How does an antibody grip a surface where greasy side chains lie among charged ones and exposed backbone needs hydrogen-bond partners? This site on the large ribosomal subunit protein uL23c poses that problem, with leucines and phenylalanines, a lysine-bearing strand and an acidic tail. Every structure and binding effect here, however plausible, is computed rather than measured.

Target: MQIDTEIIKKPLLSDKTLRLINNNQYSFLVTKKSNKIEIKAAIEKLFNVKIKKVNTITRPIKQRRIGRFIGTKPLFKKAIITLEPNQKIQLFQEE

Starting antibody Fv: VH: QVQLVQSGAEVKKPGSSVKVSCKASGYYFRFMRISWVRQAPGQGLEYLGYIQLLEDKTNYNEKFKGRVTITADKSTSTAYMELSSLRSEDTAVYYCARTPIITGRGQNENVWGQGTMVTVSS VL: DVVMTQSPLSLPVTLGQPASISCRSSQSLVDSNGNTYLNWFQQRPGQSPRRLIYKVSNRASGVPDRFSGSGSGTDFTLKISRVEAEDVGVYYCMQSLGGQYTFGQGTKLEIK

The two are predicted to dock like this:
């Protein structure tokens, strides 16, 4: 099975997502076309962890009508992963 | 596991430029911060700057503003530091160092390259 | 620029005895969240530096527990409880607040 780790773009590091770490949950920006199986395999390969659960969220397009033109912003997909017990992903805050 | 391998020693004339490479292996390059530090013979450590690969963000020591450029090539997992308008006081060993941004099990190593001697002389 | 000042600059120590190195910053290293960005590095003879301590008192992976860091605000200390032969080298403090990293001058630890 070939595992495409490039589907995992970056961690999401807001106050809300950082609070979820207390529940062993980590949030990532992922490619729009990725599915839960691919995301699980990619994260496990990237970080040498075992994942209990993956949830995904696709943000809808905000459409604005200006005459006949409809402007859109690129969609992204958010993945929320829950690690198995005693598994950890470490985030460094060095500034 | 994680290794940083730097390009070889260089001898340069004043006024020229040098570009040192730092090839990363063993951990996914886009999750690294690559910092550059130099050490003149018999002297301490001096920070030059870094590149953060998740956001393609660079930061430079103000002392070197306008003379240092830090870049990276994600396809080859290689970071570069270029120092221009070289002077004799730029003679030093130049190090690259990895600072992890996000890591899992077995990936929390703080890794330095072997160093690249750059000698600036007439 | 934040100036980091170490003392002593040369530290001869008998094997098995404790060693202590001081580092002082010209400005507070505490950010608005209360984190303090003081690091210690070790450079053994002929080797690249390595990080020993981050955020004042946290040991980096693989660093023996005989190394400890302490301090607050502008005054910091690295302690080695029992010096071993492998501890010979130069020790540097470094501030990393705000991305303009600066190192102390270094302290050369030698065995008597």
């Amino acid at each position: 099975m070939q595992i495409d780790t490039e589907i995992i773009k970056k961690p999401l590091l807001s106050d809300k997502t950082l609070r979820l770490i207390n529940n062993n949950q980590y949030s990532f920006l992922v490619t729009k076309k990725s599915n839960k199986i691919e995301i699980k395999a990619a994260i496990e390969k990237l970080f040498n962890v075992k994942i209990k659960k993956v949830n995904t969220i696709t943000r809808p397009i905000k459409q604005r009508r200006i005459g006949r033109f409809i402007g859109t912003k690129p969609l992204f997909k958010k993945a929320i992963i829950t690690l198995e017990p005693n598994q950890k992903i470490q985030l460094f805050q060095e500034e | 596991q994680v290794q940083l391998v730097q390009s070889g020693a260089e001898v340069k004339k004043p006024g020229s430029s040098v570009k040192v490479s730092c090839k990363a292996s063993g951990y996914y390059f886009r999750f690294m911060r690559i910092s550059w530090v130099r050490q003149a013979p018999g002297q301490g450590l001096e920070y030059l700057g870094y590149i953060q690969l998740l956001e393609d963000k660079t930061n430079y020591n103000e002392k070197f503003k306008g003379r240092v450029t830090i870049t990276a090539d994600k396809s080859t997992s290689t970071a570069y530091m270029e120092l221009s308008s070289l002077r004799s006081e730029d003679t030093a060993v130049y190090y690259c160092a990895r600072t992890p941004i996000i890591t899992g099990r077995g990936q929390n190593e703080n890794v330095w390259g072997q160093g690249t001697m750059v000698t600036v002389s007439s | 620029d934040v100036v980091m000042t170490q003392s002593p600059l040369s530290l001869p120590v008998t094997l098995g005895q404790p060693a202590s190195i001081s580092c002082r910053s010209s400005q507070s290293l505490v950010d608005s969240n209360g984190n303090t960005y003081l690091n210690w590095f070790q450079q053994r003879p002929g080797q690249s530096p390595r990080r020993l301590i981050y955020k004042v008192s946290n040991r980096a992976s693989g660093v023996p527990d005989r190394f400890s860091g302490s301090g607050s605000g502008t005054d910091f200390t690295l302690k080695i409880s029992r010096v071993e032969a492998e501890d010979v080298g130069v020790y540097y403090c470094m501030q990393s607040l705000g991305g303009q990293y600066t190192f102390g001058q270094g302290t050369k630890l030698e065995i008597k």

H: and L: mark the binder's heavy and light chains, and target residues have no prefix. Numbering is sequential along each chain.

Is binding gained or reduced with H:Y28W and H:R33L? Greatly reduced, by prediction. In the starting CDR-H1, H:Y28 rests against L46 and H:R33 forms a salt bridge with E95. The mutant has no reliable modelled pose. Lost charge pairing or the larger ring could be responsible, and the start remains the running best.

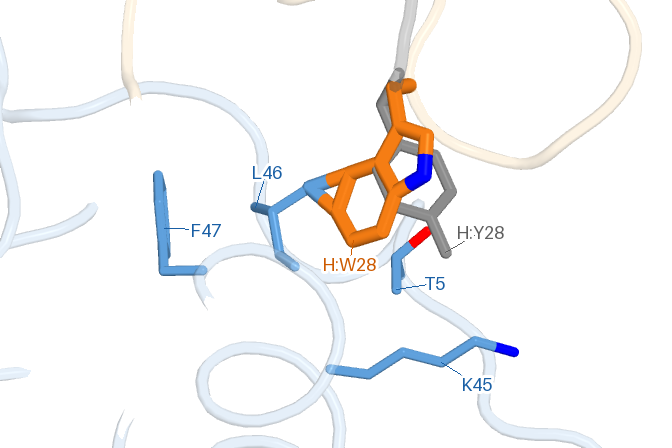
H:Y28W is shown with the old side chain gray, the new one orange, and target residues T5, K45, L46 and F47 blue. Throughout, dashed lines are the polar contacts of just the one model drawn; the text goes by what most predictions agree on, which may be fewer bonds.

Do H:P100M and L:K55S make this binder stickier? No, it is predicted to be far less sticky. H:P100 in CDR-H3 lies against F92, while L:K55 in CDR-L2 only grazes Q93. The mutant cannot be placed with confidence, so its contacts cannot tell us which swap hurts.

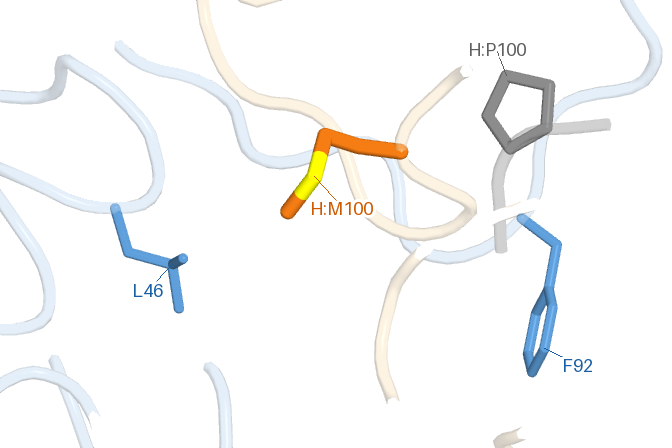
H:P100M is shown with L46 and F92.

Is H:R105I with L:G98N an upgrade? No, a large predicted downgrade. H:R105 in CDR-H3 contacts N48 and uses its backbone to hydrogen-bond with F47 and N48, while L:G98 in CDR-L3 has no lasting contact. No dependable pose emerges. Adding a branched side chain or replacing a flexible glycine might distort either loop.

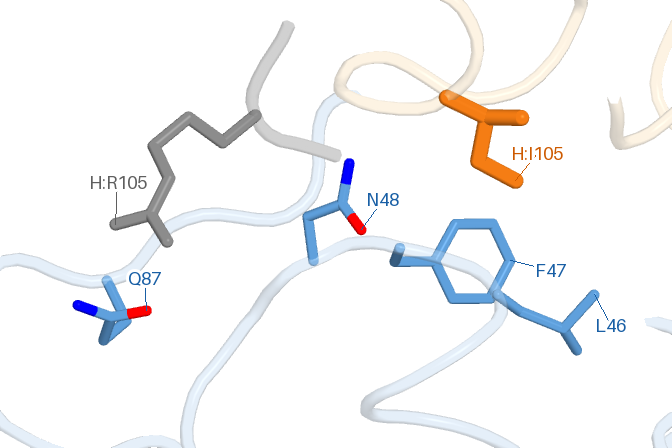
H:R105I is overlaid on the earlier pose beside L46, F47, N48 and Q87.

Does H:Q107L improve binding, or is it a liability? It is a severe predicted liability. This CDR-H3 glutamine hydrogen-bonds to the backbone of L46 and leans on F47. Leucine removes the amide and is shorter and branched. Without a trustworthy pose, both chemistry and shape remain possible causes.

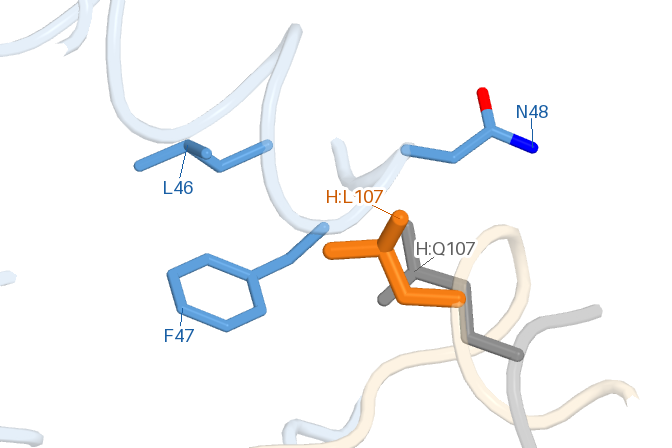
H:Q107L is shown with L46, F47 and N48.

What does H:R105P do to the strength of the complex? It strengthens it in the model. Proline keeps the backbone hydrogen bond to N48, although the bond to F47 and the packing against N48 disappear. Since fewer contacts do not explain a gain, the ring may be holding CDR-H3 in a suitable shape. This mutant becomes the running best.

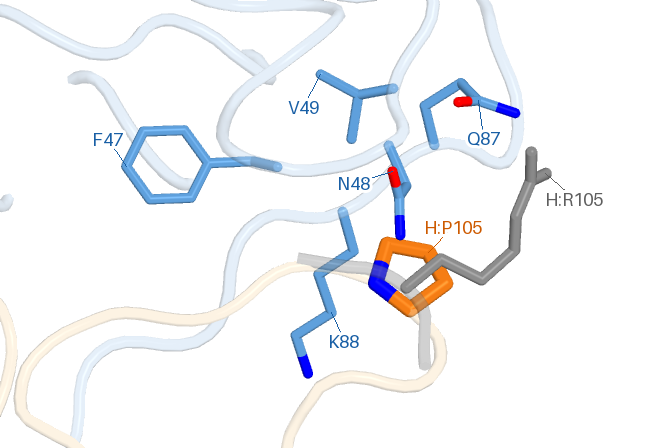
H:R105P is shown with F47, N48, V49, Q87 and K88.

Is binding gained or reduced with H:Q107T? Predicted binding is reduced. Threonine, probably too short, keeps neither the bond to L46 nor the contact with F47. H:P105 picks up V49, but H:F31 loses F47, and H:P100 and H:N108 both lose F92. The glutamine stays.

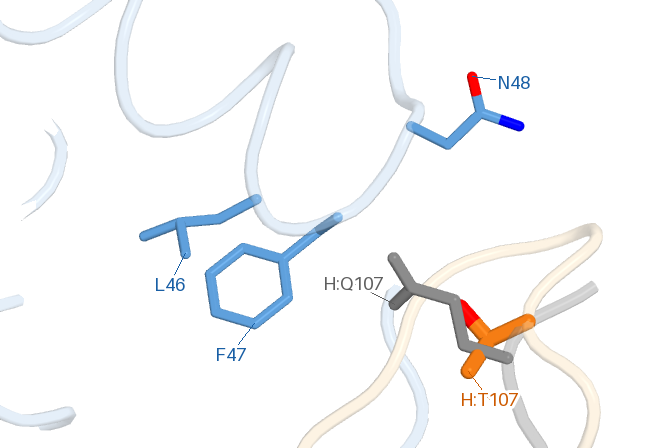
H:Q107T is shown with L46, F47 and N48.

Do H:G104R and L:S96Y make the binder stickier? No, much less sticky, as computed. H:G104 in CDR-H3 brushes F47 and K88, and L:S96 in CDR-L3 sits against E95. Both swaps put bulk where a small residue lies close to the target, so crowding is plausible, though there is no credible pose to check.

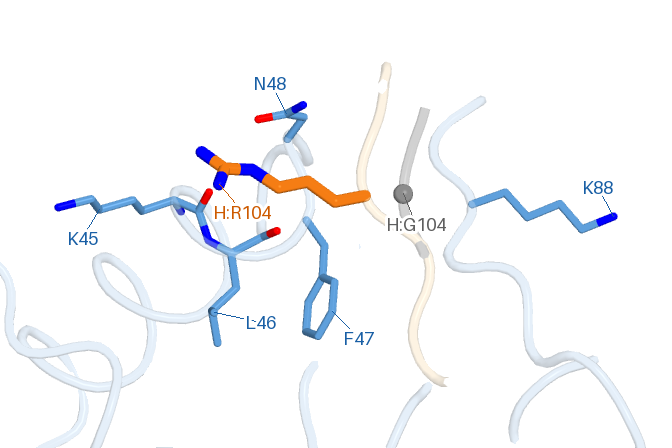
H:G104R is overlaid on the earlier pose near F47, N48 and K88.

Is H:P100R an upgrade? Yes, a predicted upgrade. Proline's contact with F92 gives way to a hydrogen bond from arginine to the backbone of L46. H:Y27 also gains contact with T5 and L46, while H:N108 leaves F92. A long donor side chain may suit the exposed carbonyls near a helix end. The running best now carries H:P100R and H:R105P.

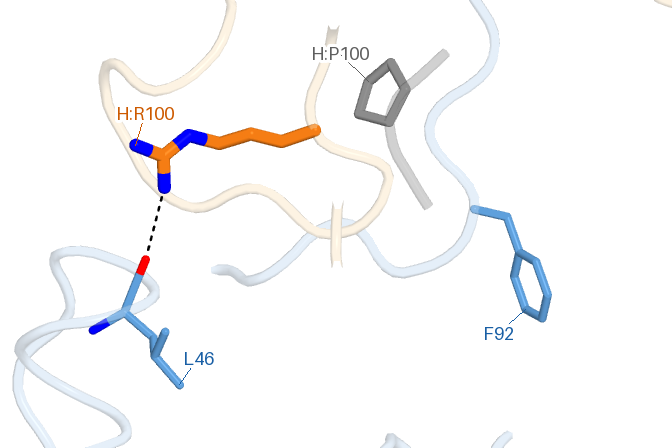
H:P100R is shown with L46 and F92.

Does H:L54D improve binding, or is it a liability? It is a major liability in the model. This CDR-H2 leucine lies against P11, whereas aspartate contacts K10 instead. H:F31 gains K10 and P11 and H:Y28 bonds to the L46 backbone, but H:R100 loses its bond there and H:Y27 loses T5. A nearby lysine apparently cannot repay the cost of putting charge into a nonpolar contact.

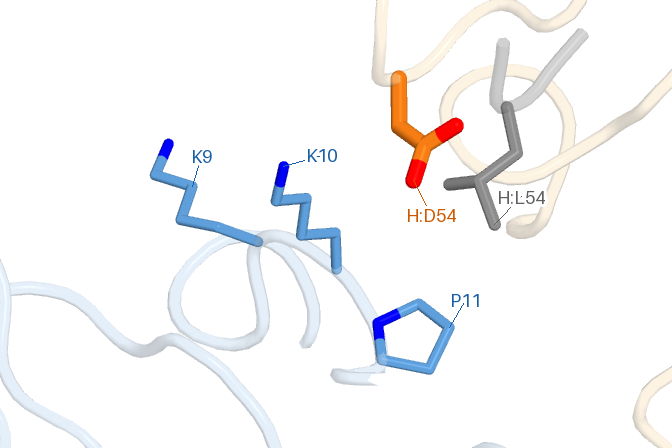
H:L54D is shown with K9, K10 and P11.

What do H:Y28T and H:M32L do to the strength of the complex? They are predicted to strengthen it. Threonine trades the ring's contact with L46 for a hydrogen bond to T5, while neither residue at H:32 steadily touches the target. H:R30 gains a bond to the E6 backbone, H:F31 reaches I8, and H:Y27 replaces H:R100 in bonding to the L46 backbone. CDR-H1 seems to settle differently, though neither swap can take sole credit. Both join the running best.

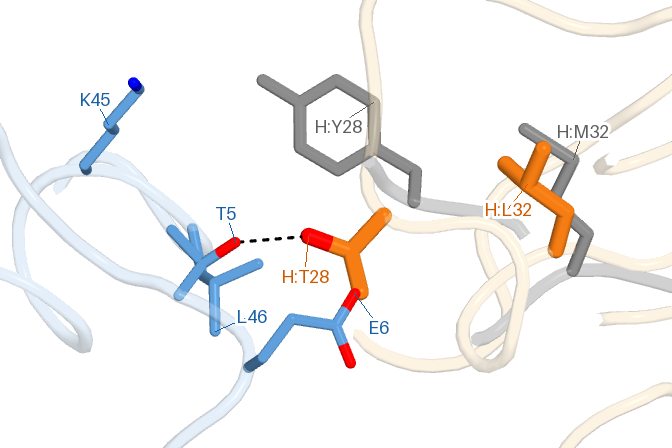
H:Y28T and H:M32L are shown with T5, E6, K45 and L46.

Is binding gained or reduced with H:I101Y and H:G104S? Sharply reduced, by prediction. H:I101 rests on F92 and pairs with it backbone to backbone, and H:G104 now pairs likewise with F47. The mutant finds no convincing pose. Larger side chains may obstruct the close approach that these bonds require.

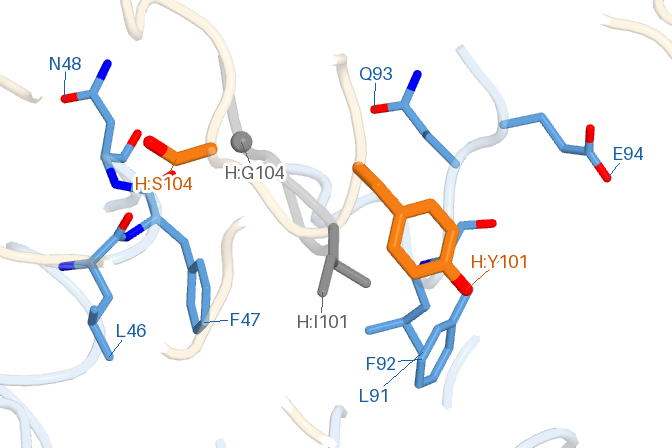
H:I101Y and H:G104S are overlaid on the earlier pose near F47, N48, L91 and F92.

Does H:Q107M make the binder stickier? No, it is modelled as about equally sticky, and the glutamine stays. Methionine loses the bond to L46 but keeps contact with F47 and N48, so that bond looks dispensable here. Leucine and threonine fare worse, though in earlier backgrounds, which suggests that reach and a flexible, unbranched stem matter most.

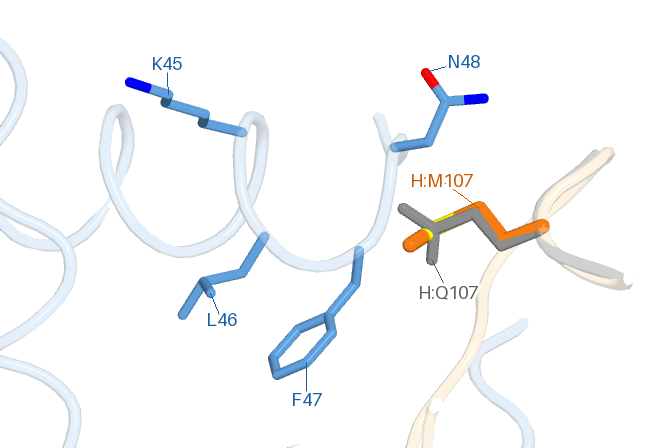
H:Q107M is shown with K45, L46, F47 and N48.

Is H:R33Y with H:E55L an upgrade? No, a steep predicted downgrade. H:R33 bonds to the Q93 backbone and contacts E95, whereas tyrosine merely skims Q93. In CDR-H2, H:L55 keeps the glutamate's contact with F92 and adds P11, but H:R30 loses its packing against E6 and H:L54 leaves K10. A looser hold on the acidic tail is a likely cause, though the swaps are not separated.

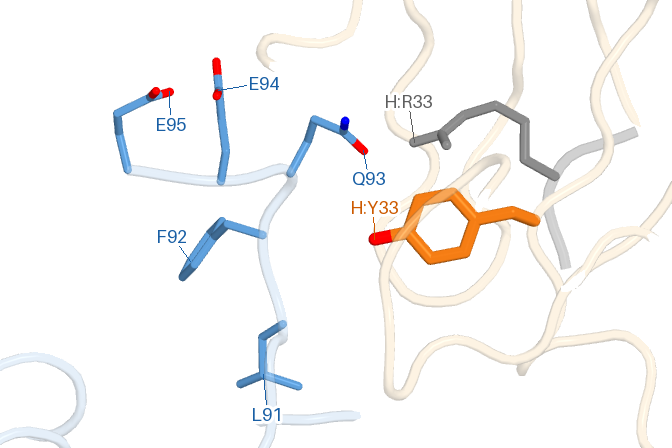
H:R33Y is shown with F92, Q93, E94 and E95.

Does L:K55L improve binding, or is it a liability? Neither: it is predicted to be neutral and is not kept. Leucine, like lysine, only grazes Q93, so the charge seems to matter little. This casts suspicion on H:P100M in the earlier pair, although serine at L:55 need not behave like leucine.

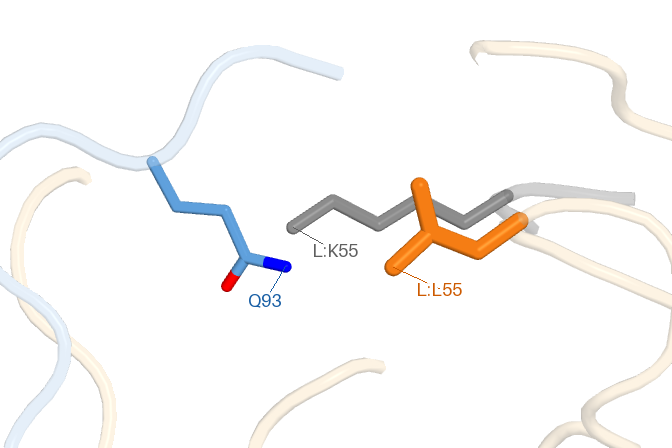
L:K55L is shown with Q93.

What do H:R33K and L:Y37R do to the strength of the complex? Nothing notable in the prediction, and neither is kept. Lysine loses the bond to Q93 and scarcely reaches E95, which L:Y101 also lets go. In CDR-L1, arginine retains tyrosine's contact with E94 and adds bonds to the backbones of E94 and E95. Gains on one side of the tail may offset losses on the other.

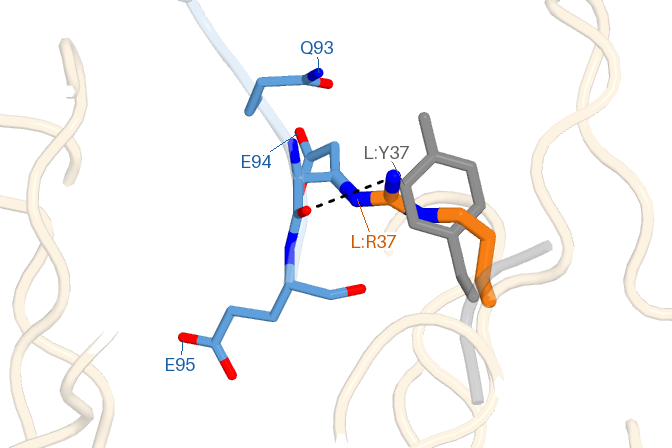
L:Y37R is shown with Q93, E94 and E95.

The best design overall carries H:Y28T, H:M32L, H:P100R and H:R105P, and is predicted to bind far better than the start.

Final sequence: VH: QVQLVQSGAEVKKPGSSVKVSCKASGYTFRFLRISWVRQAPGQGLEYLGYIQLLEDKTNYNEKFKGRVTITADKSTSTAYMELSSLRSEDTAVYYCARTRIITGPGQNENVWGQGTMVTVSS VL: DVVMTQSPLSLPVTLGQPASISCRSSQSLVDSNGNTYLNWFQQRPGQSPRRLIYKVSNRASGVPDRFSGSGSGTDFTLKISRVEAEDVGVYYCMQSLGGQYTFGQGTKLEIK

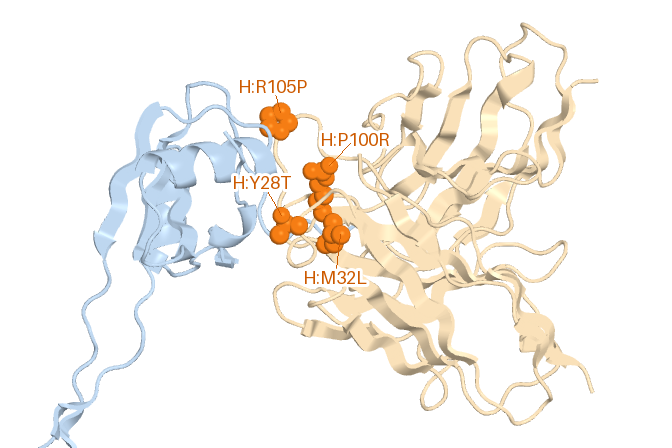
The final complex shows the target in pale blue and the binder in pale orange, with side chains that differ from the start as orange spheres.

The predictions favor a binder that satisfies this target's backbone while covering its nonpolar side chains. CDR-H3 carries the centre: the backbones of H:I101, H:T103, H:G104 and H:P105 bond to F92, Q90, F47 and N48 respectively, and H:I102 lies against P11, F47 and L91. Proline is favored at H:105, glutamine or methionine at H:107, and arginine at H:100, although its bond to L46 does not persist.

Around that centre, the models favor nonpolar side chains at H:31 and H:54, a small hydroxyl-bearing residue at H:28 together with leucine at H:32, and positive charge at H:30 and H:33 facing E6 and the acidic tail. They argue against aspartate at H:54 and shorter, branched residues at H:107. Less certainly, since the evidence comes from paired swaps, they also argue against removing the charge at H:33 or adding bulk at H:28, H:101, H:104 or L:96.